Side-chain swaps in a minibinder against a DUF1934 protein

The surface covered by the binder, on a DUF1934 domain-containing protein from Bacillota, consisted of β-strands and neighbouring loops. The strands presented leucine, isoleucine, valine and tyrosine among polar side chains, and the loops contributed glutamates, small residues and another tyrosine.

Target sequence: MSGFYFCKQGHLRNFCLSLDNSLSLHIIQEKKGGDMNEVRRIDLTVKQTELETGVTQIIYQGKALRVKNEVMYSLTYNESKTTEVHLEVYLDHLVLKRTGEALTTLTFNPAKKQTGSLSTTYGVISLDILTEQLRITSSRLRWMYRLNQGDELVGAYVSEWTMEETE

Starting binder, 63 residues: MLKRLLQLILWVLLGLPPAIKKSKKSKKKPKTYAEAYENGQFDPDNPTKEEIDAILAEYFASQ

Structure prediction before any mutation:
């Protein structure tokens, strides 16, 4: 069950691990073994390139909240008043969660094809996610992926997230 | 054109525009949102909630 975030608390009021929390499950998240989260605001630029055309767009540029512990970090920002984007960065894979008109969970793992979902009030759309490249450094994330439905390619993209600390 | 409709859904819900050649200047009244998008008669960058709901309904009805 990678990529699932089943507990929303633990940030400020009460939460399970995942993550956040900052409080959460962690996250329910009391202290566990001395594990402590580091929380920072960073400057984030998100670029997306569509592979067939080579066209690059800046999807977001602004502040994001980074929450980091010994095993992973997450980046969260609001793309609009109604859409929140949350990316979890692990050693060898990423989990993107997007909350808005739909609840979207996509896992990007170059070692294994993943299934992602868009949950809407009309039903769930499932996609296969093939991740072809993943580069993670302290200030930059870059990965190339394809979204398929069955045998049909729906889209292919490069995502690039550049982080600058505001200290 | 299930692929086109899914691509439209990915654009309106995830901001992932496809590599679709934009068609322009069609005067033909579209029968579906997939057709409207392909003909340049619908802009996915600023959809209303009603348009999103209709696109989703169209997709799931075609399943």
């Amino acid at each position: 069950m990678s990529g699932f975030y089943f507990c929303k608390q633990g940030h400020l009021r009460n939460f399970c691990l995942s993550l956040d929390n900052s409080l959460s499950l962690h996250i329910i998240q009391e202290k566990k073994g001395g594990d402590m989260n580091e929380v920072r605001r960073i400057d984030l630029t998100v670029k997306q390139t569509e592979l067939e055309t080579g066209v690059t767009q800046i999807i977001y540029q602004g502040k994001a909240l980074r929450v980091k512990n010994e095993v992973m970090y997450s980046l969260t920002y609001n793309e609009s008043k109604t859409t929140e984007v949350h990316l979890e960065v692990y050693l060898d894979h990423l989990v993107l969660k997007r909350t808005g008109e739909a609840l979207t969970t996509l896992t990007f793992n170059p070692a294994k094809k993943q299934t992602g979902s868009l949950s809407t009030t009309y039903g769930v759309i499932s996609l296969d996610i093939l991740t072809e490249q993943l580069r993670i450094t302290s200030s930059r994330l870059r990965w190339m992926y394809r979204l398929n439905q069955g045998d049909e390619l729906v889209g292919a993209y490069v995502s690039e997230w550049t982080m600058e600390e505001t200290e | 054109m299930l692929k086109r409709l899914l691509q439209l859904i990915l654009w309106v819900l995830l901001g992932l525009p496809p590599a679709i050649k934009k068609s322009k200047k069609s005067k033909k009244k579209p029968k579906t949102y997939a057709e409207a998008y392909e003909n340049g008669q619908f802009d996915p960058d600023n959809p209303t909630k009603e348009e999103i709901d209709a696109i989703l309904a169209e997709y799931f009805a075609s399943q």

The binder's first helix lay against target residues Leu118, Ile125 and Val154. The loop after it reached the target's Gln48 and Tyr157, and the third helix covered the region around target Tyr122. All structures and binding effects described here were computed, and none is an experimental observation. Each mutant was made from the best design so far, the incumbent, and its swaps were kept only if it ranked higher.

The first mutant had arginine in place of Tyr59, in the third helix, and ranked far lower than the starting design. The tyrosine had rested on target Ile125 and donated or accepted a hydrogen bond at target Gln149. The mutant could not be docked with confidence, so its contacts were unknown, but a flexible, charged chain was plausibly a poor substitute for a ring lying on isoleucine.

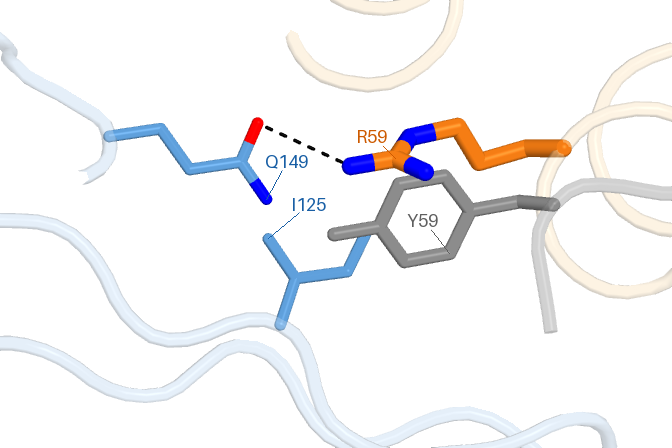
Arginine in place of Tyr59 near target Ile125 and Gln149, with the old side chain gray, the new one orange and target residues blue. Here and below, any dashes link polar atoms that lie close in one sampled model; the description keeps to bonds found in a majority of the models.

Methionine in place of Lys3, in the first helix, was predicted to strengthen binding. Lysine had touched target Glu152 and hydrogen-bonded to the backbone of target Leu153. Methionine kept the first contact and exchanged the second for packing against target Val154, probably a good partner for its nonpolar chain. The backbone of binder Pro17 also gained a hydrogen bond to target Tyr157. This mutant became the incumbent.

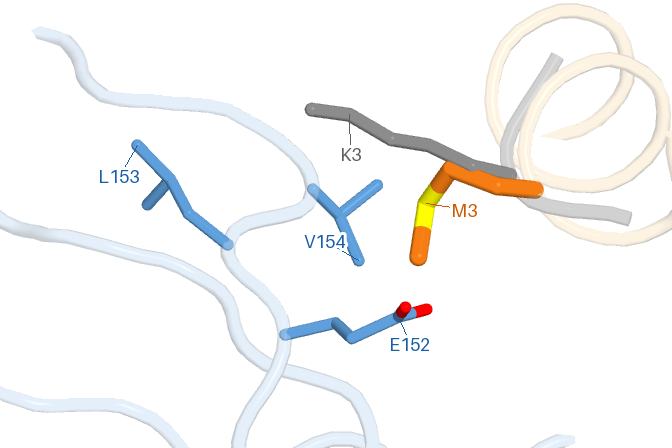
Methionine in place of Lys3, with target Glu152, Leu153 and Val154.

Asparagine in place of Leu16, in the loop after the first helix, was predicted to weaken binding. Leucine had packed against the target's Gln48 and Tyr157. Asparagine held on to Tyr157 and formed hydrogen bonds to target Gln48 and Tyr145. An amide must shed water to make such bonds, and they may not have repaid both that cost and the loss of nonpolar surface.

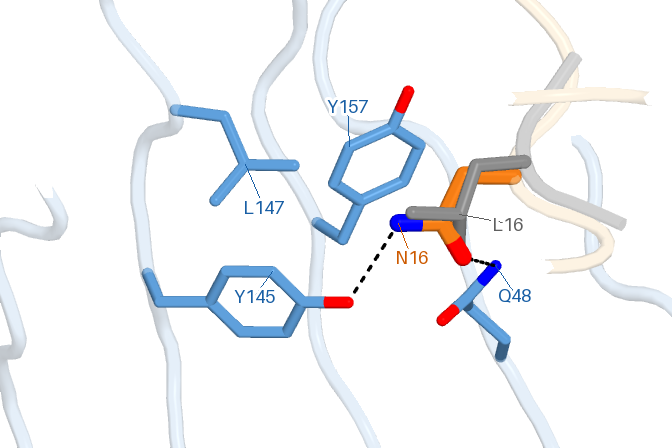
Asparagine in place of Leu16, with target Gln48, Tyr145, Leu147 and Tyr157.

Leucine in place of Ala34, in the second helix, left the ranking about where it was. Neither side chain made a lasting contact with the target, and the incumbent stood.

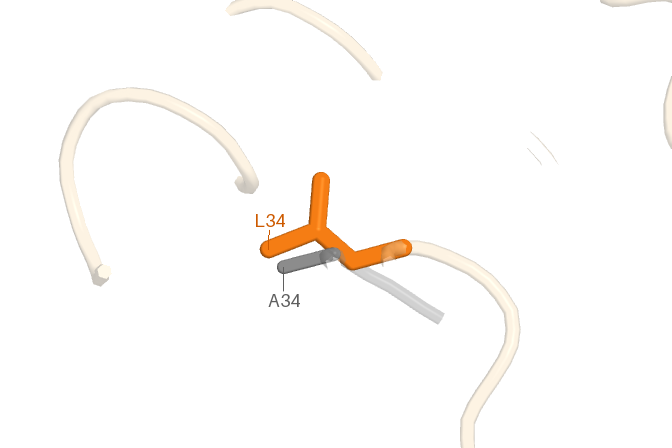
Leucine in place of Ala34, with no target residue near enough to be drawn.

Isoleucine in place of Leu56, in the third helix, was predicted to be harmless but brought no advantage. Both isomers lay against target Thr120 and Tyr122. Small rearrangements elsewhere, including a new hydrogen bond from binder Asp53 to that tyrosine, had no clear net effect, and the swap was not adopted.

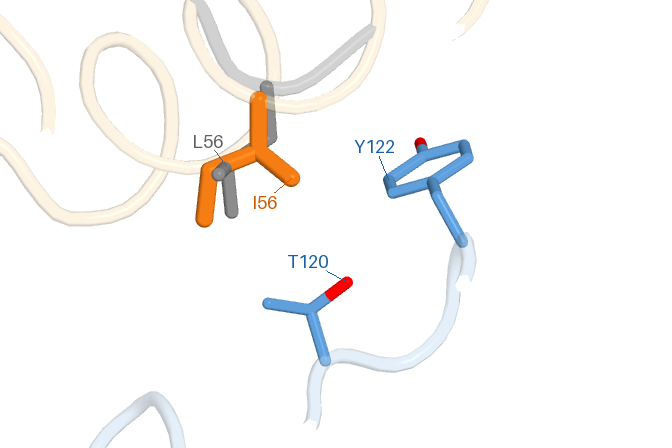
Isoleucine in place of Leu56, with target Thr120 and Tyr122.

A double mutant, with tyrosine in place of Leu16 in the loop and histidine in place of Ile52 in the third helix, ranked far lower. The leucine had been seated on target Gln48 and Tyr157, whereas the isoleucine had only grazed target Glu101. No reliable complex emerged. The ring may have been too bulky for the leucine's site, but the two swaps could not be judged separately.

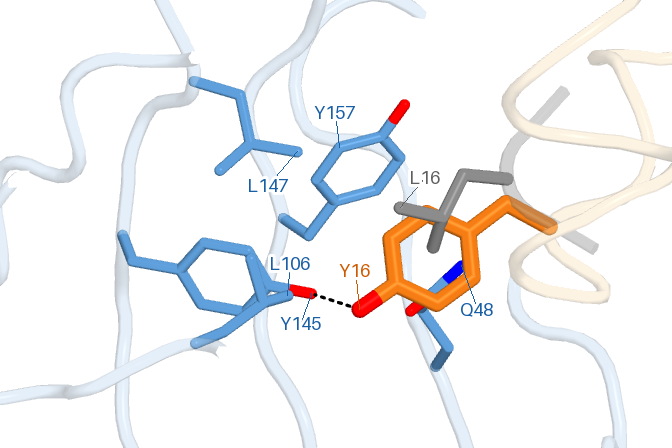
Tyrosine in place of Leu16, with target Gln48, Leu106, Tyr145, Leu147 and Tyr157.

With leucine in place of Ala57, in the third helix, predicted binding was essentially unchanged. Alanine already touched target Tyr122, and the longer side chain found no further partner. Alanine stayed.

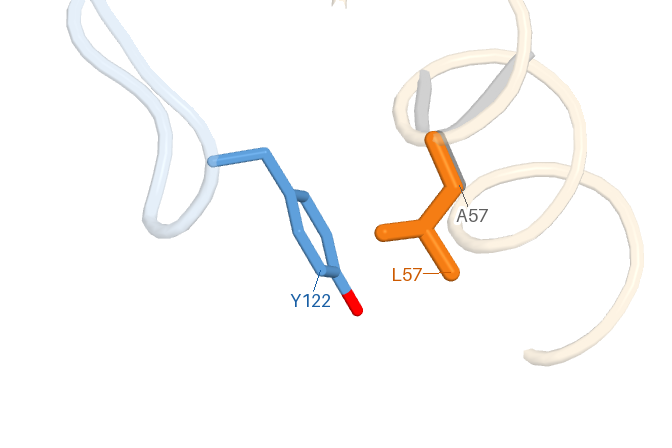
Leucine in place of Ala57, beside target Tyr122.

Phenylalanine in place of both Leu6 and Tyr59, in the first and third helices, was predicted to be very harmful. The original residues had converged on target Ile125 and Gln149, with the leucine also reaching target Val154. The mutant's placement was too uncertain to read. Crowding at position 6, or loss of the hydroxyl that let Tyr59 bond to Gln149, could have been responsible.

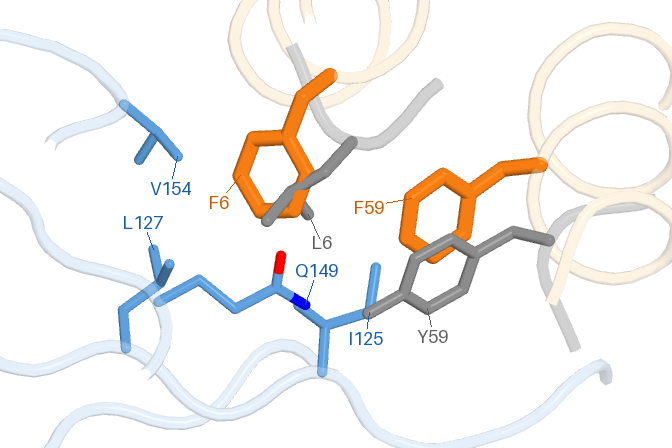
Phenylalanine in place of Leu6 and Tyr59, with target Ile125, Leu127, Gln149 and Val154.

The mutant with valine in place of both Met3 and Leu16 ranked lower. In the first helix, Val3 kept target Glu152 but no longer reached Val154; in the loop, Val16 kept target Tyr157 but lost Gln48. The backbone hydrogen bonds from binder residues 15 to 17 also disappeared. Valine seemed too short at both sites, although the share of each swap was unresolved.

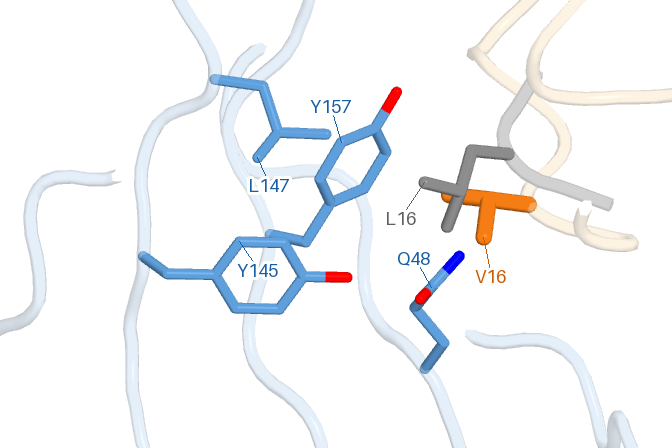
Valine in place of Leu16, with target Gln48, Tyr145, Leu147 and Tyr157.

Glutamate in place of Leu13, together with isoleucine in place of Leu56, was predicted to stabilize the complex. Leu13, near the end of the first helix, had leaned on target Leu118. Glutamate kept the main-chain hydrogen bond to target Arg98 but lay along the target loop from Gly100 to Ala102, bonding to the backbone of Glu101 and Ala102. Backbone NH groups are good partners for a carboxylate, which may explain why an acid suited a loop that itself carried one. Ile56 kept the leucine's contacts and had been neutral alone, so the glutamate probably supplied the gain. Both swaps passed into the new incumbent.

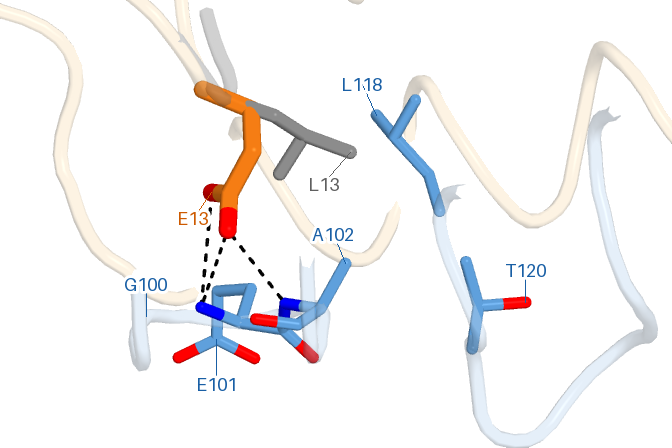
Glutamate in place of Leu13, with target Gly100, Glu101, Ala102, Leu118 and Thr120.

Alanine in place of Leu10, in the first helix, was predicted to destabilize the complex. Leucine had spanned the target's Leu118, Leu127 and Val154, while alanine only brushed Val154. Binder Gln7 also lost its hydrogen bond to that valine's backbone. The methyl group probably left a hydrophobic patch underfilled.

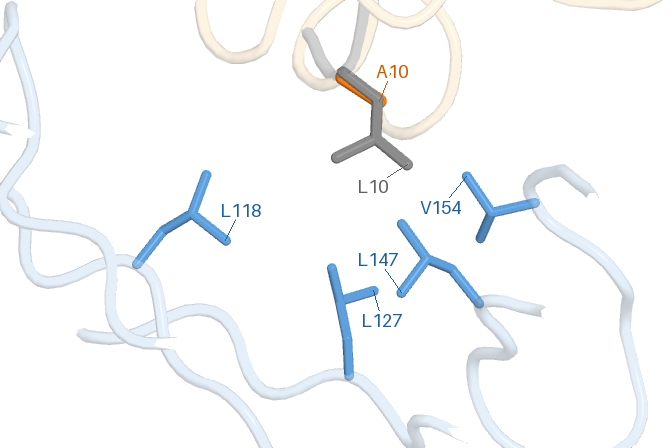
Alanine in place of Leu10, with target Leu118, Leu127, Leu147 and Val154.

Leucine in place of Ile9, in the same helix, made no appreciable difference to the ranking and was not kept. Either residue covered target Ile125, suggesting that the position of the branch mattered little there.

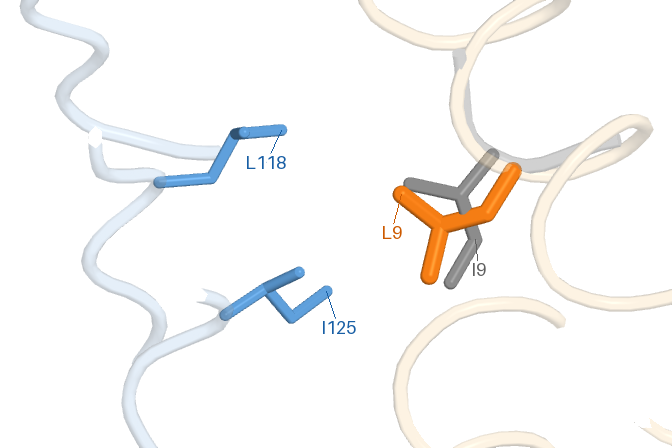
Leucine in place of Ile9, with target Leu118 and Ile125.

Phenylalanine in place of Ala57 ranked about level with the incumbent, which remained. Like alanine and leucine, the ring met only target Tyr122. Extra nonpolar bulk at this point on the third helix apparently added nothing.

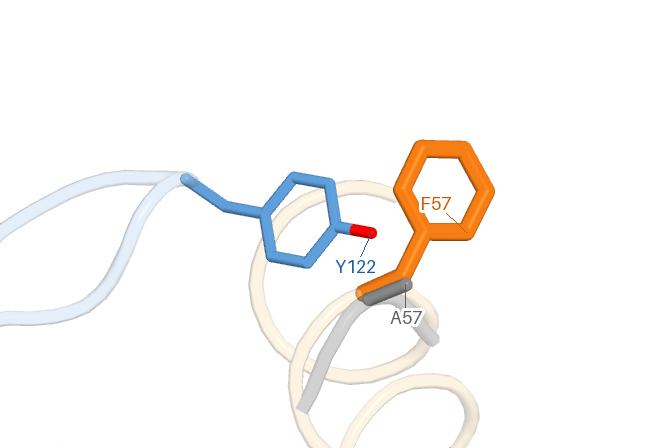
Phenylalanine in place of Ala57, beside target Tyr122.

Tryptophan in place of Leu14, at the end of the first helix, was predicted to weaken binding greatly. Leucine had sat on target Thr104 and Leu118. Tryptophan retained both, hydrogen-bonded to the threonine and extended to target Leu106, Leu127 and Leu147, while binder Glu13 lost touch with target Gly100. The richer contacts did not account for the result; one possibility was that the large indole strained the fit.

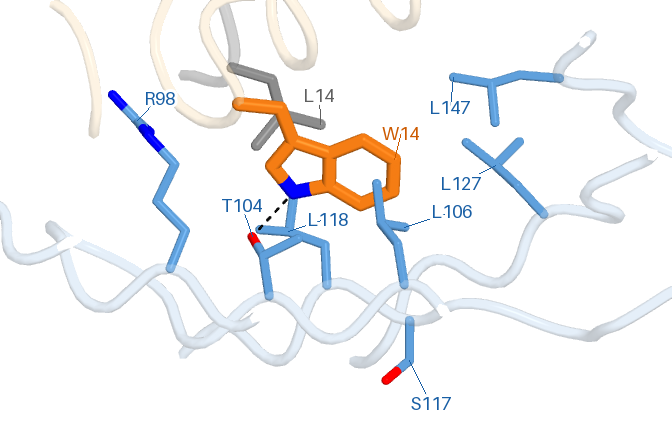
Tryptophan in place of Leu14, among target residues including Thr104, Leu106, Leu118, Leu127 and Leu147.

Lysine in place of both Leu16 and Ala57 gave a mutant that ranked far lower. Lys57 still lay on target Tyr122, but Lys16 left the target's Gln48 and Tyr157 for faint contact with its Gln57 and Ile59. Binder Glu13 gained a salt bridge to target Arg98 while losing much of its hold on the target loop. These shifts pointed to the charge at position 16 as the likelier cause, though neither lysine was tried alone.

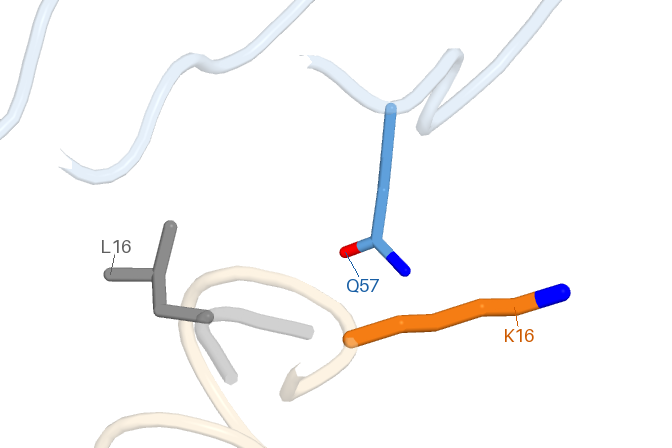
Lysine in place of Leu16 near target Gln57, with the old binder superimposed on the new pose.

Tyrosine in place of Glu13 was predicted to be severely harmful. Glutamate had bonded to the backbone of target Glu101 and Ala102, and the mutant gave no trustworthy arrangement to compare. A bulky phenol presumably could not reproduce the carboxylate's fit against that loop.

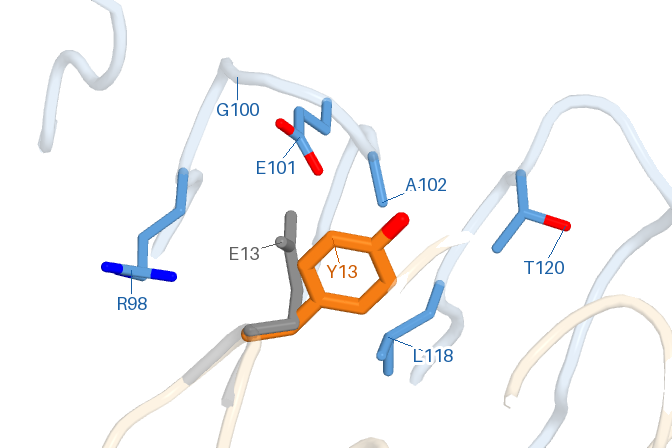
Tyrosine in place of Glu13, with target Arg98, Gly100, Glu101, Ala102, Leu118 and Thr120.

Leucine in place of Ala34, now made in the incumbent carrying Glu13 and Ile56, was predicted to be helpful and was carried forward. Neither residue had a steady partner on the target, so contacts did not explain the gain. An effect within the binder was conceivable, but it would have had to depend on the background, since the same swap had earlier been neutral.

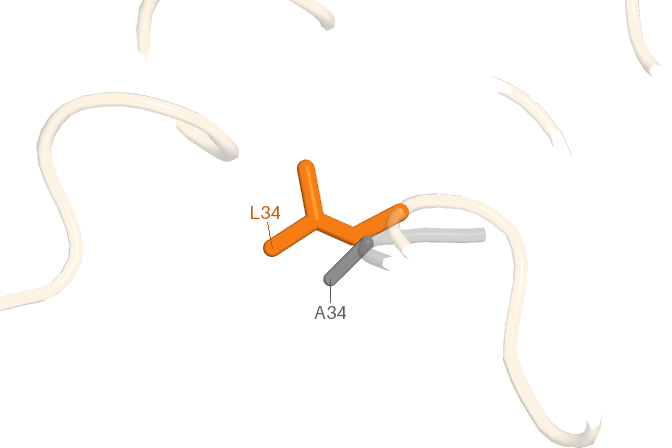
Leucine in place of Ala34 in the second helix, with no target residue within drawing range.

Phenylalanine in place of Gln7 and methionine in place of Glu13, both in the first helix, were together predicted to destabilize the complex greatly. Phe7 lost the glutamine's hydrogen bond to the backbone of target Val154 and scarcely touched that residue. Met13 left the target loop for Leu118, and binder Leu10 came away from target Leu118 and Leu127. New main-chain bonds elsewhere apparently did not compensate. Each swap removed side-chain bonding to the target backbone, so neither could take the blame alone.

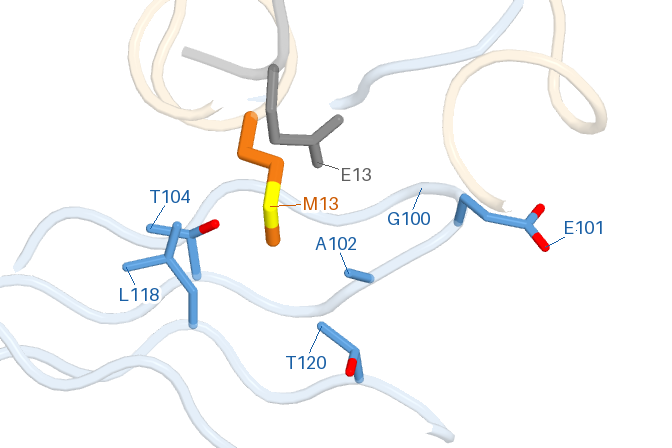
Methionine in place of Glu13, with target Gly100, Glu101, Ala102, Thr104, Leu118 and Thr120.

Aspartate in place of Pro18, in the binder's loop, ranked lower. Proline had lightly touched target Glu50 and Tyr157, and aspartate kept only the marginal contact with Glu50. Binder Leu16 lost its backbone hydrogen bond to Tyr157, and binder Leu10 its contact with target Leu118. Proline may have held the loop in shape, and an acid near Glu50 may also have been repelled.

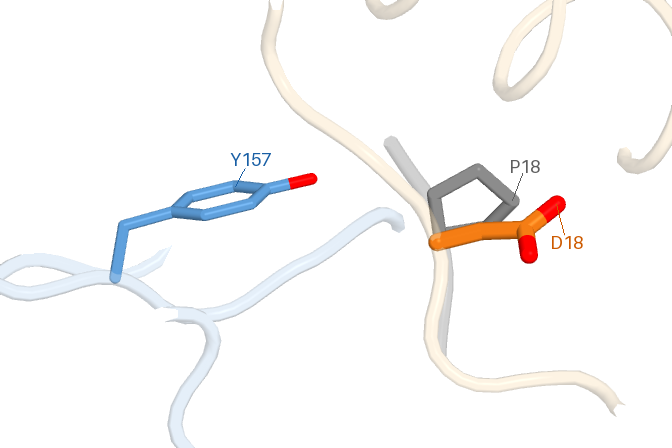
Aspartate in place of Pro18, near target Tyr157.

The best design thus had methionine in place of Lys3, glutamate in place of Leu13, leucine in place of Ala34 and isoleucine in place of Leu56. It ranked far higher than the starting binder, and its interface was predicted with confidence.

Final binder: MLMRLLQLILWVELGLPPAIKKSKKSKKKPKTYLEAYENGQFDPDNPTKEEIDAIIAEYFASQ

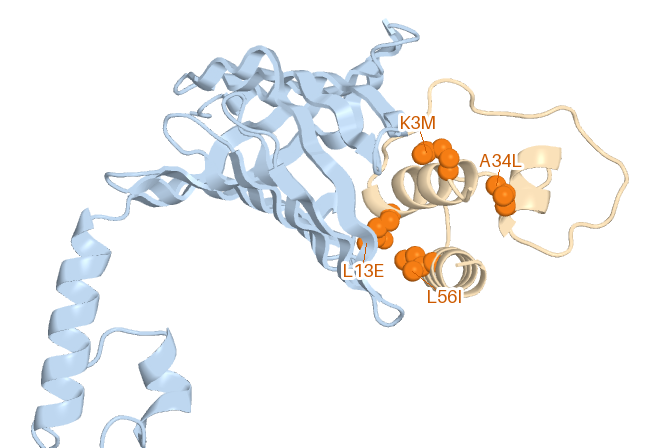
The final complex, with the target pale blue, the binder pale orange and the side chains that differ from the start as orange spheres.

The predictions favored a first helix that laid medium-sized nonpolar side chains on the target's strands: Met3 on target Val154, Leu6 and Ile9 on target Ile125, Leu10 across target Leu118, Leu127 and Val154, and Leu14 on target Thr104 and Leu118. Beside these, they favored polar side chains that bonded to the target's backbone, most clearly Glu13 at the loop bearing Glu101 and Ala102, and possibly Gln7. In the binder's loop, the preferred residues were leucine at 16, against target Gln48 and Tyr157, and proline at 18. In the third helix, tyrosine at 59 paired ring packing with a hydrogen bond to target Gln149, while Ile56 and the unvaried Phe60 covered target Tyr122.

Binder positions 9, 56 and 57 tolerated the nonpolar alternatives tried, and leucine at 34 was favored in one background only. The predictions argued against shrinking Leu10, putting a large ring at 13 or 14, making position 16 polar, or introducing aspartate at 18 or arginine at 59. Additional contacts were no assurance of stronger predicted binding, as asparagine at 16 and tryptophan at 14 both added hydrogen bonds and still ranked below leucine.